# Nanobody design against a Stappiaceae FCD domain-containing protein

The target is an FCD domain-containing protein from Stappiaceae.

Target sequence: MAGHVLAGLSDEERHALYLRLIQRLLPGLHGELEHRPLNGELLIRHQVLLQRAHDAERRRGIAGHWTFDANRLIGLAQAVEIAGKLASRL

Starting nanobody, numbered sequentially rather than by an antibody scheme: QVQLVESGGGVVQAGGSLRLSCAASGSILDIEIMAWYRQAPGNVRRLVAAIKVDTGRINYEDSVRGRFTISRDNAENTVSLQMNSLKPEDTAIYYCNVEGIDLDNRLYLDSWGQGTQVTVSS

Folding the sequences together gives this model.
Amino acid sequence: MAGHVLAGLSDEERHALYLRLIQRLLPGLHGELEHRPLNGELLIRHQVLLQRAHDAERRRGIAGHWTFDANRLIGLAQAVEIAGKLASRL
Amino acid sequence: QVQLVESGGGVVQAGGSLRLSCAASGSILDIEIMAWYRQAPGNVRRLVAAIKVDTGRINYEDSVRGRFTISRDNAENTVSLQMNSLKPEDTAIYYCNVEGIDLDNRLYLDSWGQGTQVTVSS
Repeated sequence: MAGHVLAGLSDEERHALYLRLIQRLLPGLHGELEHRPLNGELLIRHQVLLQRAHDAERRRGIAGHWTFDANRLIGLAQAVEIAGKLASRL
Repeated sequence: QVQLVESGGGVVQAGGSLRLSCAASGSILDIEIMAWYRQAPGNVRRLVAAIKVDTGRINYEDSVRGRFTISRDNAENTVSLQMNSLKPEDTAIYYCNVEGIDLDNRLYLDSWGQGTQVTVSS
């Protein structure tokens, strides 16, 4: 279902969604964009860091940890996928 | 390398107050969890209080609820624990814990302070 929604988005819509997601999910990462355009090299960096955050949240979910946030897990997975699609277009 | 610097421990009489502080430095961080744990002699390290940064949710161990207040300062990557109405059973080593993303070193951080002793006497 998530892949279907992303497939219906234009490149501009994907870019805008990506920026909103990382601003919420990893604001320090978003802050890097104040002085740098988003490019393929930066998107690879973003994917690595987003994947690490996703894996940590997934481990919290598997452990039943009270800090687990399913919405954060979903958002991180979406952000990783969008970063990949944006990188493939550059 | 990220460093966690704890302060504020010490010896206090029952009914007194202490404020613990922990500052994370050395890297740019996207912090996910800031927490305090404690370990009394002969016991396992146990959660005292934590903040999940993305939701703002706070959890306290039942025995400290209403007496302890956890807070954080985004500008300084600092977490504090205000401990009021202290009891002898609060005597323990208190540890700061930070989890998050270390942007500079491109790794997931799960880091602990060295611990600070809190001793509450009758």

All structures and binding effects described here are computed predictions, not experimental measurements.

1. The first candidate carries D54E in CDR2 and Y108N in CDR3, and scores far below the starting design, which remains the incumbent. Originally, D54 forms a salt bridge with target R72, while Y108 rests on target A56 and hydrogen-bonds to target R60. The mutant cannot be placed reliably, so neither mutation can be singled out.

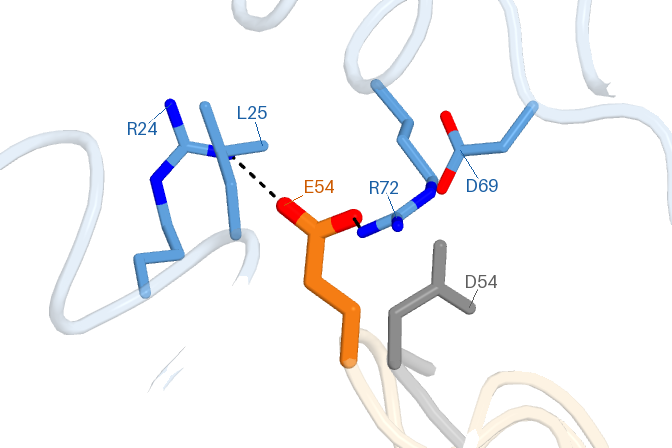
D54E beside target R24, D69 and R72, with the old side chain gray, the new one orange and target residues blue. In every panel, a dashed line is a polar contact in that particular model; the description keeps to bonds found in a majority of the models.

2. With D54P, L103V and L107W, predicted binding is far weaker. In the incumbent's CDR3, L103 lies against target G28 and L29 and makes a backbone hydrogen bond to target R45, whereas L107 only grazes the target. Proline removes the charge that pairs with target R72, but without a dependable pose the cause stays open.

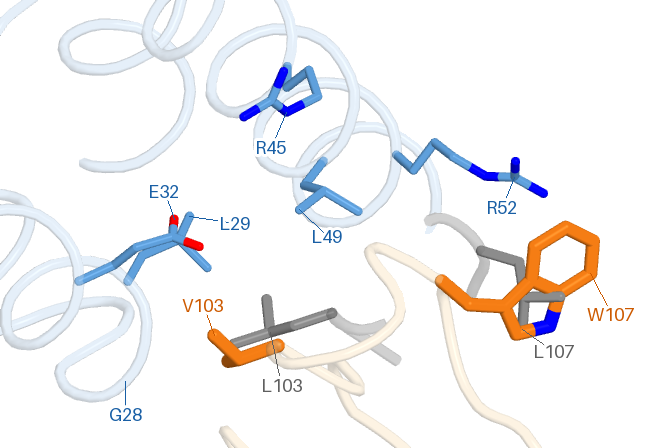
L103V and L107W near target G28, L29, R45, L49 and R52.

3. Pairing A50V in CDR2 with Y108Q ranks worse than the incumbent. V50 keeps alanine's contact with target W66 and also reaches target T67. Q108 still touches target A56 but lacks tyrosine's hydrogen bond to target R60, a loss that may outweigh the added packing.

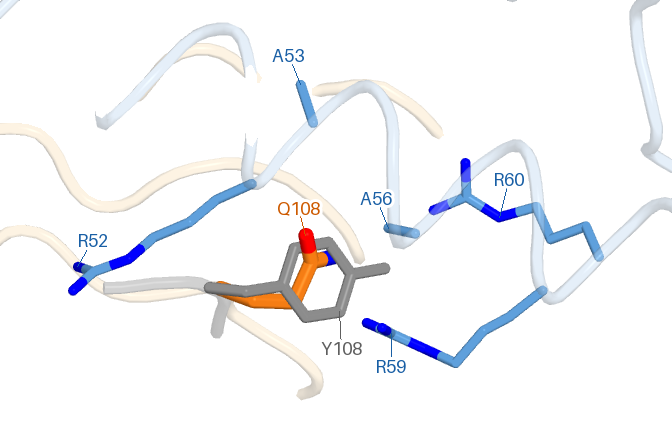
Y108Q beside target R52, A56 and R60.

4. D30N in CDR1, combined with Y108S, comes out far behind in the prediction. D30 sits against target L26, P27 and G28 and hydrogen-bonds to the backbone of target G28 and L29. A carboxylate suits exposed backbone NH groups near the start of a helix, so neutralizing it may be costly. However, the tyrosine ring is also gone, and no reliable pose emerges.

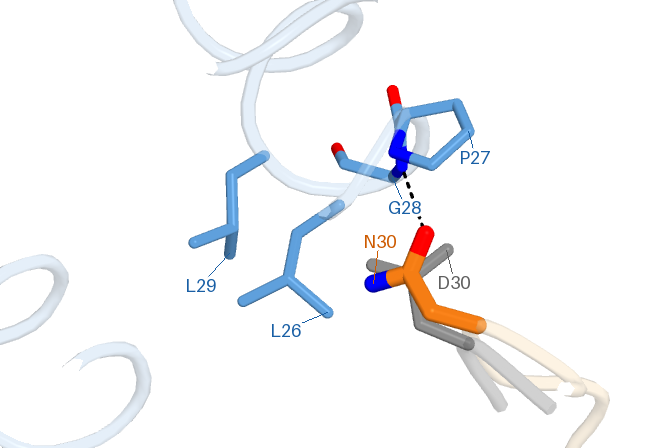
D30N against target L26, P27, G28 and L29.

5. Together, D30K, L103W and R106D are predicted to weaken binding greatly. The incumbent's R106, in CDR3, makes a backbone hydrogen bond to target R52 and lies near the like charge of target R45. An acid there seems reasonable, but lysine at 30 or a bulky ring at 103 could mask any benefit. The modelled complex is too uncertain to tell.

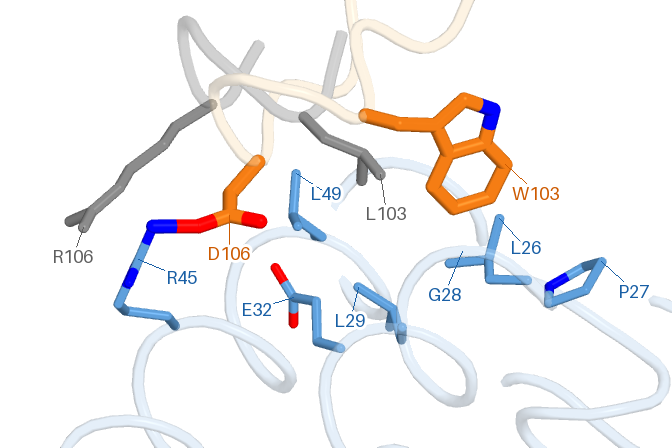
L103W and R106D near target G28, L29, R45 and L49.

6. The candidate with N59G in CDR2 and R106G scores below the incumbent. G106 keeps the backbone bond to target R52 and removes the positive charge beside target R45. However, G59 retains little of asparagine's packing on target W66, and binder I33 and K52 stop packing against target T67. Lost packing or glycine's flexibility may be responsible.

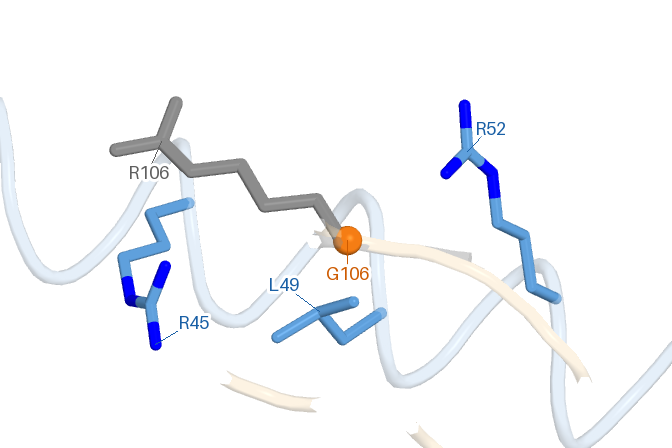
R106G beside target R45, L49 and R52.

7. L107M alone ranks worse. Both side chains merely brush target L49 and R52, so the local contacts do not explain the result. The effect may be indirect, since binder D54 loses packing with target R72, and binder I101 with target R52.

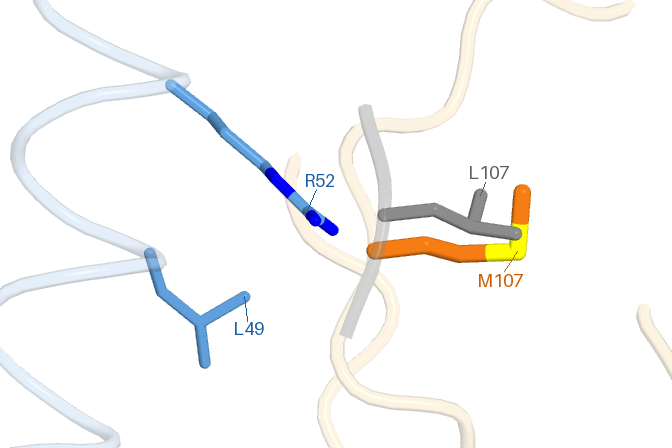
L107M next to target L49 and R52.

8. Combining E32D in CDR1 with R106E and L107M is predicted to strengthen binding, and all three pass into the new incumbent. E106 replaces repulsion from target R45 with a salt bridge, adds packing on target L49 and keeps the backbone bond to target R52. D32 preserves the salt bridges to target R60 and R72 and packs against the former, though it lies near acidic target E57. M107 stays peripheral. The charge reversal is the likeliest source of the gain, but it is not isolated.

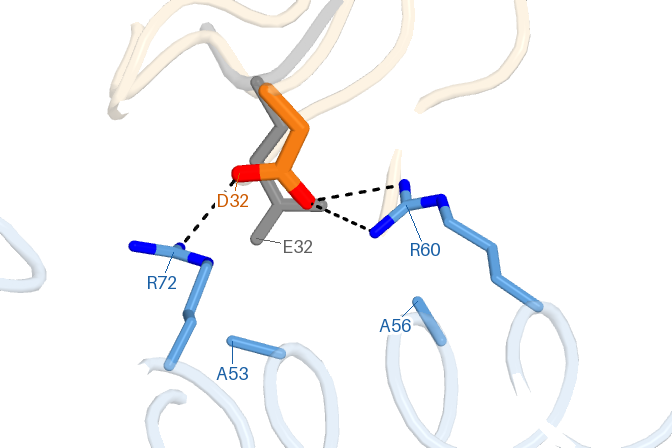
E32D near target A56, R60 and R72.

9. D54E, now on its own, comes out ahead in the prediction and is carried forward. Glutamate keeps the salt bridge to target R72 and adds a salt bridge and packing with target R24. It also sits clear of target E57, though still near target D69. The extra methylene plausibly lets the acid reach both arginines, suggesting that candidate 1 suffers from its other mutation or its different background.

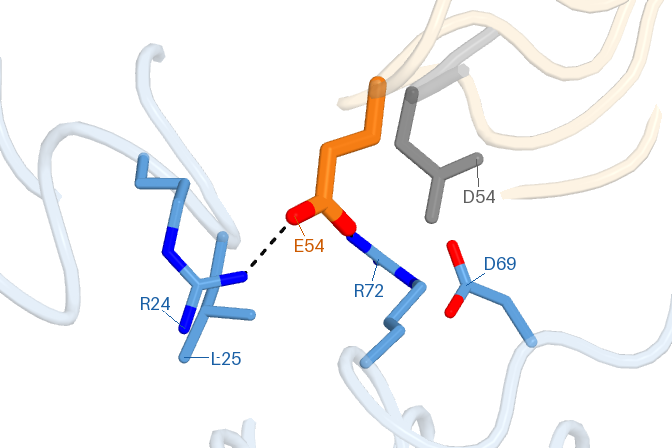
D54E among target R24, L25, D69 and R72.

10. A candidate bearing I33T in CDR1, L103Q and Y108W scores far below the incumbent. T33 trades packing on target R60 and T67 for a hydrogen bond to that arginine. Q103 has no stable contact where leucine meets target G28, L29 and R45. W108 spreads over target R52, A53 and A56 but loses the bond to target R60. Because the whole nanobody shifts, the blame cannot be divided.

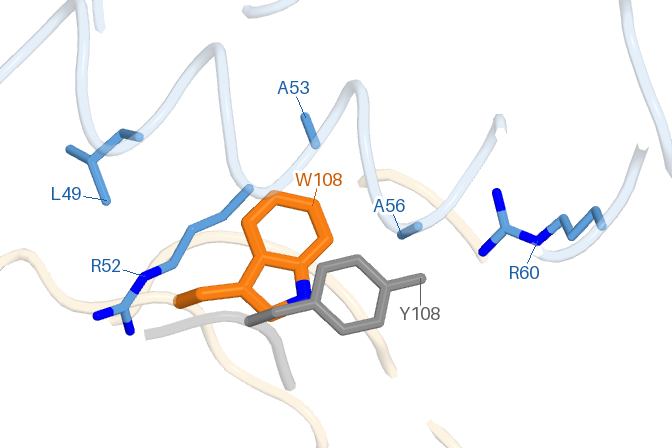
Y108W near target R52, A53, A56 and R60.

11. With E106K, predicted binding is weaker. Lysine still packs against target R45, and the backbone bond to target R52 survives. The salt bridge, though, becomes a like-charge pairing, and packing on target L49 disappears. This single mutation supports a preference for negative charge at binder position 106.

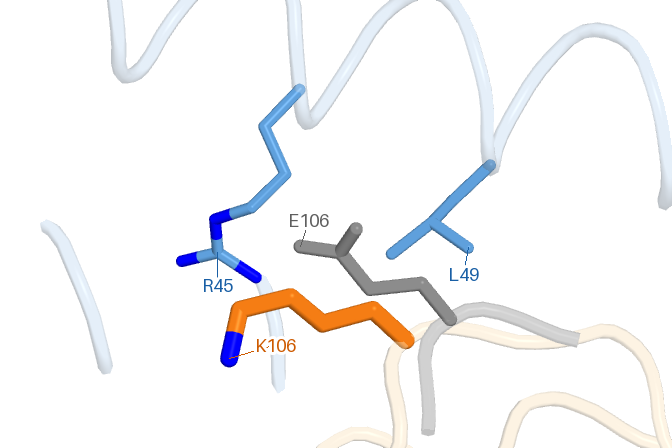
E106K beside target R45 and L49.

12. E54D with E106P ranks far worse. The shorter D54 still pairs with target R72 but no longer reaches target R24. P106 keeps only the packing on target L49, losing the salt bridge to target R45 and the backbone bond to target R52. That fits a residue with neither a charge nor a backbone NH, and both mutations probably contribute.

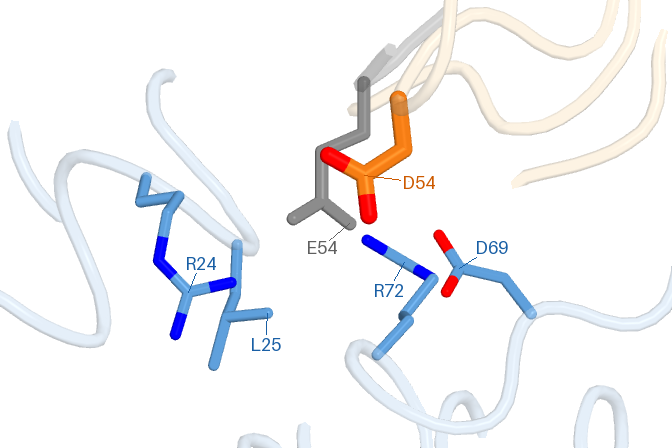
E54D near target R24, D69 and R72.

13. I28D in CDR1, together with Y108N, scores above the incumbent and replaces it. Neither residue at 28 holds a lasting contact with the target. N108 gives up tyrosine's contacts with target A56 and R60, instead packing against target R52 and hydrogen-bonding to its backbone. This may explain the gain, though D28 could help through long-range attraction to an arginine-rich surface. The contrast with candidate 1 suggests that N108 depends on the surrounding sequence.

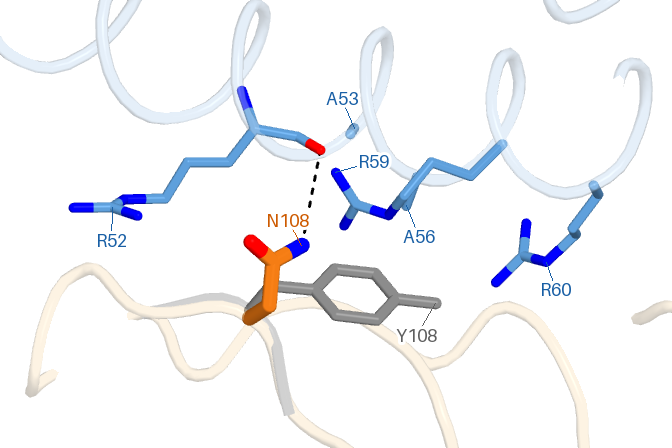
Y108N beside target R52, A53, A56 and R60.

14. The combination of D30I, L103Y and E106D falls far behind in the prediction. No trustworthy pose is available to show why. Isoleucine cannot reproduce aspartate's hydrogen bonds to the target backbone, tyrosine may crowd target G28 and L29, and a shorter acid may reach target R45 less well.

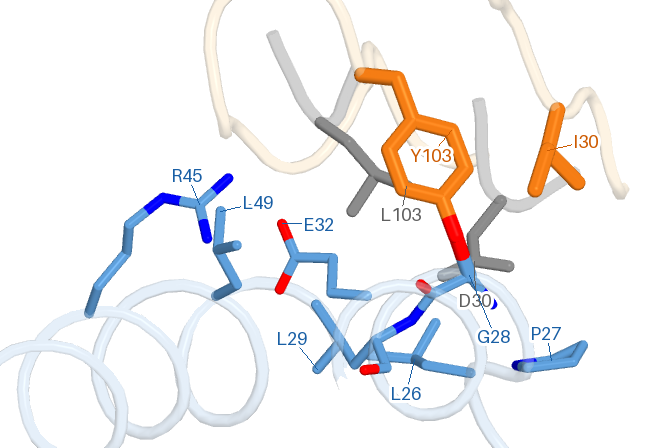
L103Y and D30I around target L26, P27, G28, L29 and R45.

15. D30N plus E54D is predicted to weaken binding sharply. N30 bonds to the backbone of target L25 instead of target G28 and L29, and its packing shrinks to target L26. D54 again loses target R24. Asparagine's similar shape seems insufficient to replace aspartate, although its cost is not separated from that of E54D.

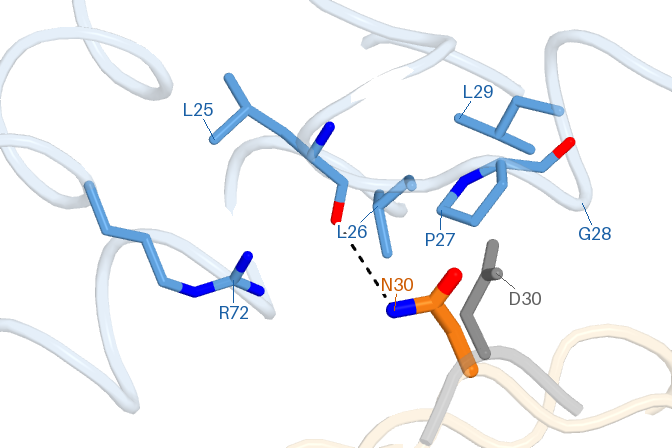
D30N near target L25, L26, G28 and L29.

16. The single CDR3 mutation I101K scores far below the incumbent. I101 packs against target R52 and A53, whereas K101 only skims target R89 in a different binding pose. The likely reason is that this close-packed spot on the target helix tolerates a positive charge poorly, especially next to an arginine.

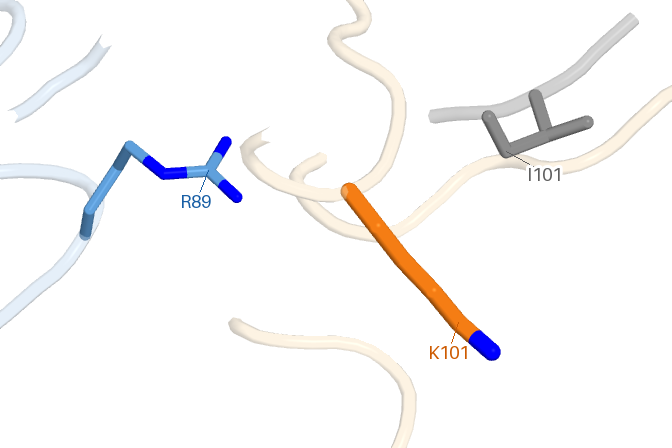
I101K with target R89, the old binder laid onto the new pose.

17. Reverting two positions with D32E and M107L leaves predicted binding about level, and the incumbent stays. Either acid at 32 bridges to target R60 and R72, and either residue at 107 hardly meets the target. This points further to R106E as the useful part of candidate 8, although the reversions could offset each other.

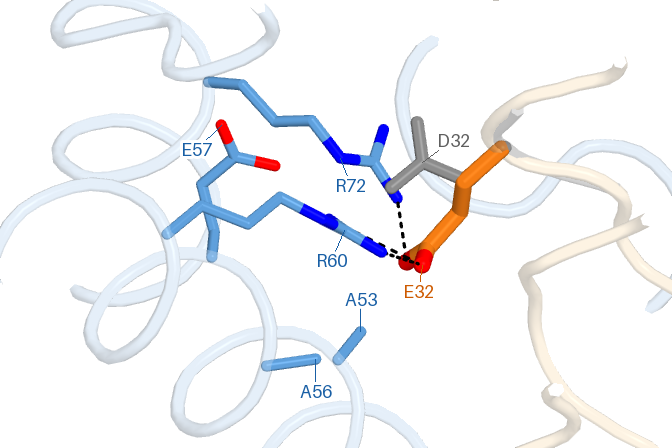
D32E among target E57, R60 and R72.

18. D30L alone ranks far worse, and the nanobody can no longer be placed with confidence. Leucine's side chain cannot accept hydrogen bonds from the backbone of target G28 and L29. With no other mutation involved, this is the clearest sign that D30 anchors the modelled interface.

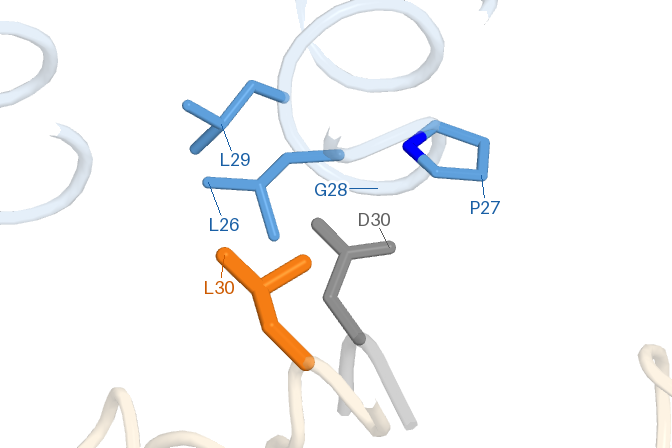
D30L against target L26, P27, G28 and L29.

The best design overall is candidate 13, which carries I28D, E32D, D54E, R106E, L107M and Y108N. It ranks far better than the starting nanobody, and its interface is predicted with confidence.

Final sequence: QVQLVESGGGVVQAGGSLRLSCAASGSDLDIDIMAWYRQAPGNVRRLVAAIKVETGRINYEDSVRGRFTISRDNAENTVSLQMNSLKPEDTAIYYCNVEGIDLDNEMNLDSWGQGTQVTVSS

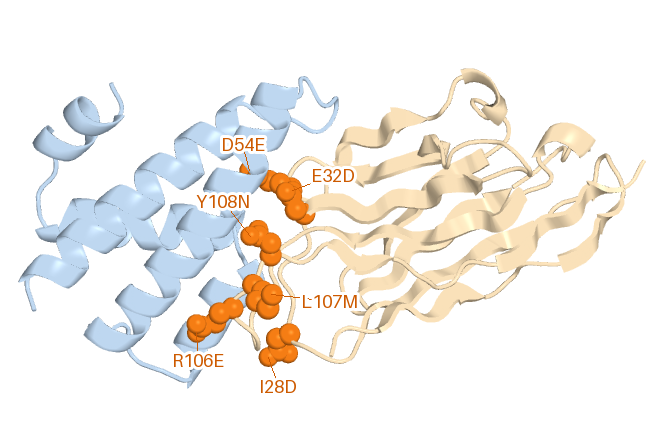
The final complex, with the target pale blue, the binder pale orange and side chains that differ from the start as orange spheres.

Against this target, the predictions favor well-placed acids on the binder. They call for aspartate at 30 against the backbone of target G28 and L29, glutamate at 54 to reach target R24 and R72, and glutamate at 106 facing target R45. Either acid appears to serve at 32, opposite target R60 and R72.

They also favor retaining nonpolar packing: I101 on target R52 and A53 and, on less direct evidence, L103 on target G28 and L29 and I33 on target R60 and T67. Binder L47, A50, R57 and N59 gather around target W66. Asparagine at 108 fits the final, more acidic background, but its benefit is not shown alone.

The changes to avoid, by these predictions, are replacing D30 and putting positive charge at 101 or 106. Shortening E54, substituting L103, and introducing proline or glycine at contact positions also look risky, though each is tested only alongside other mutations.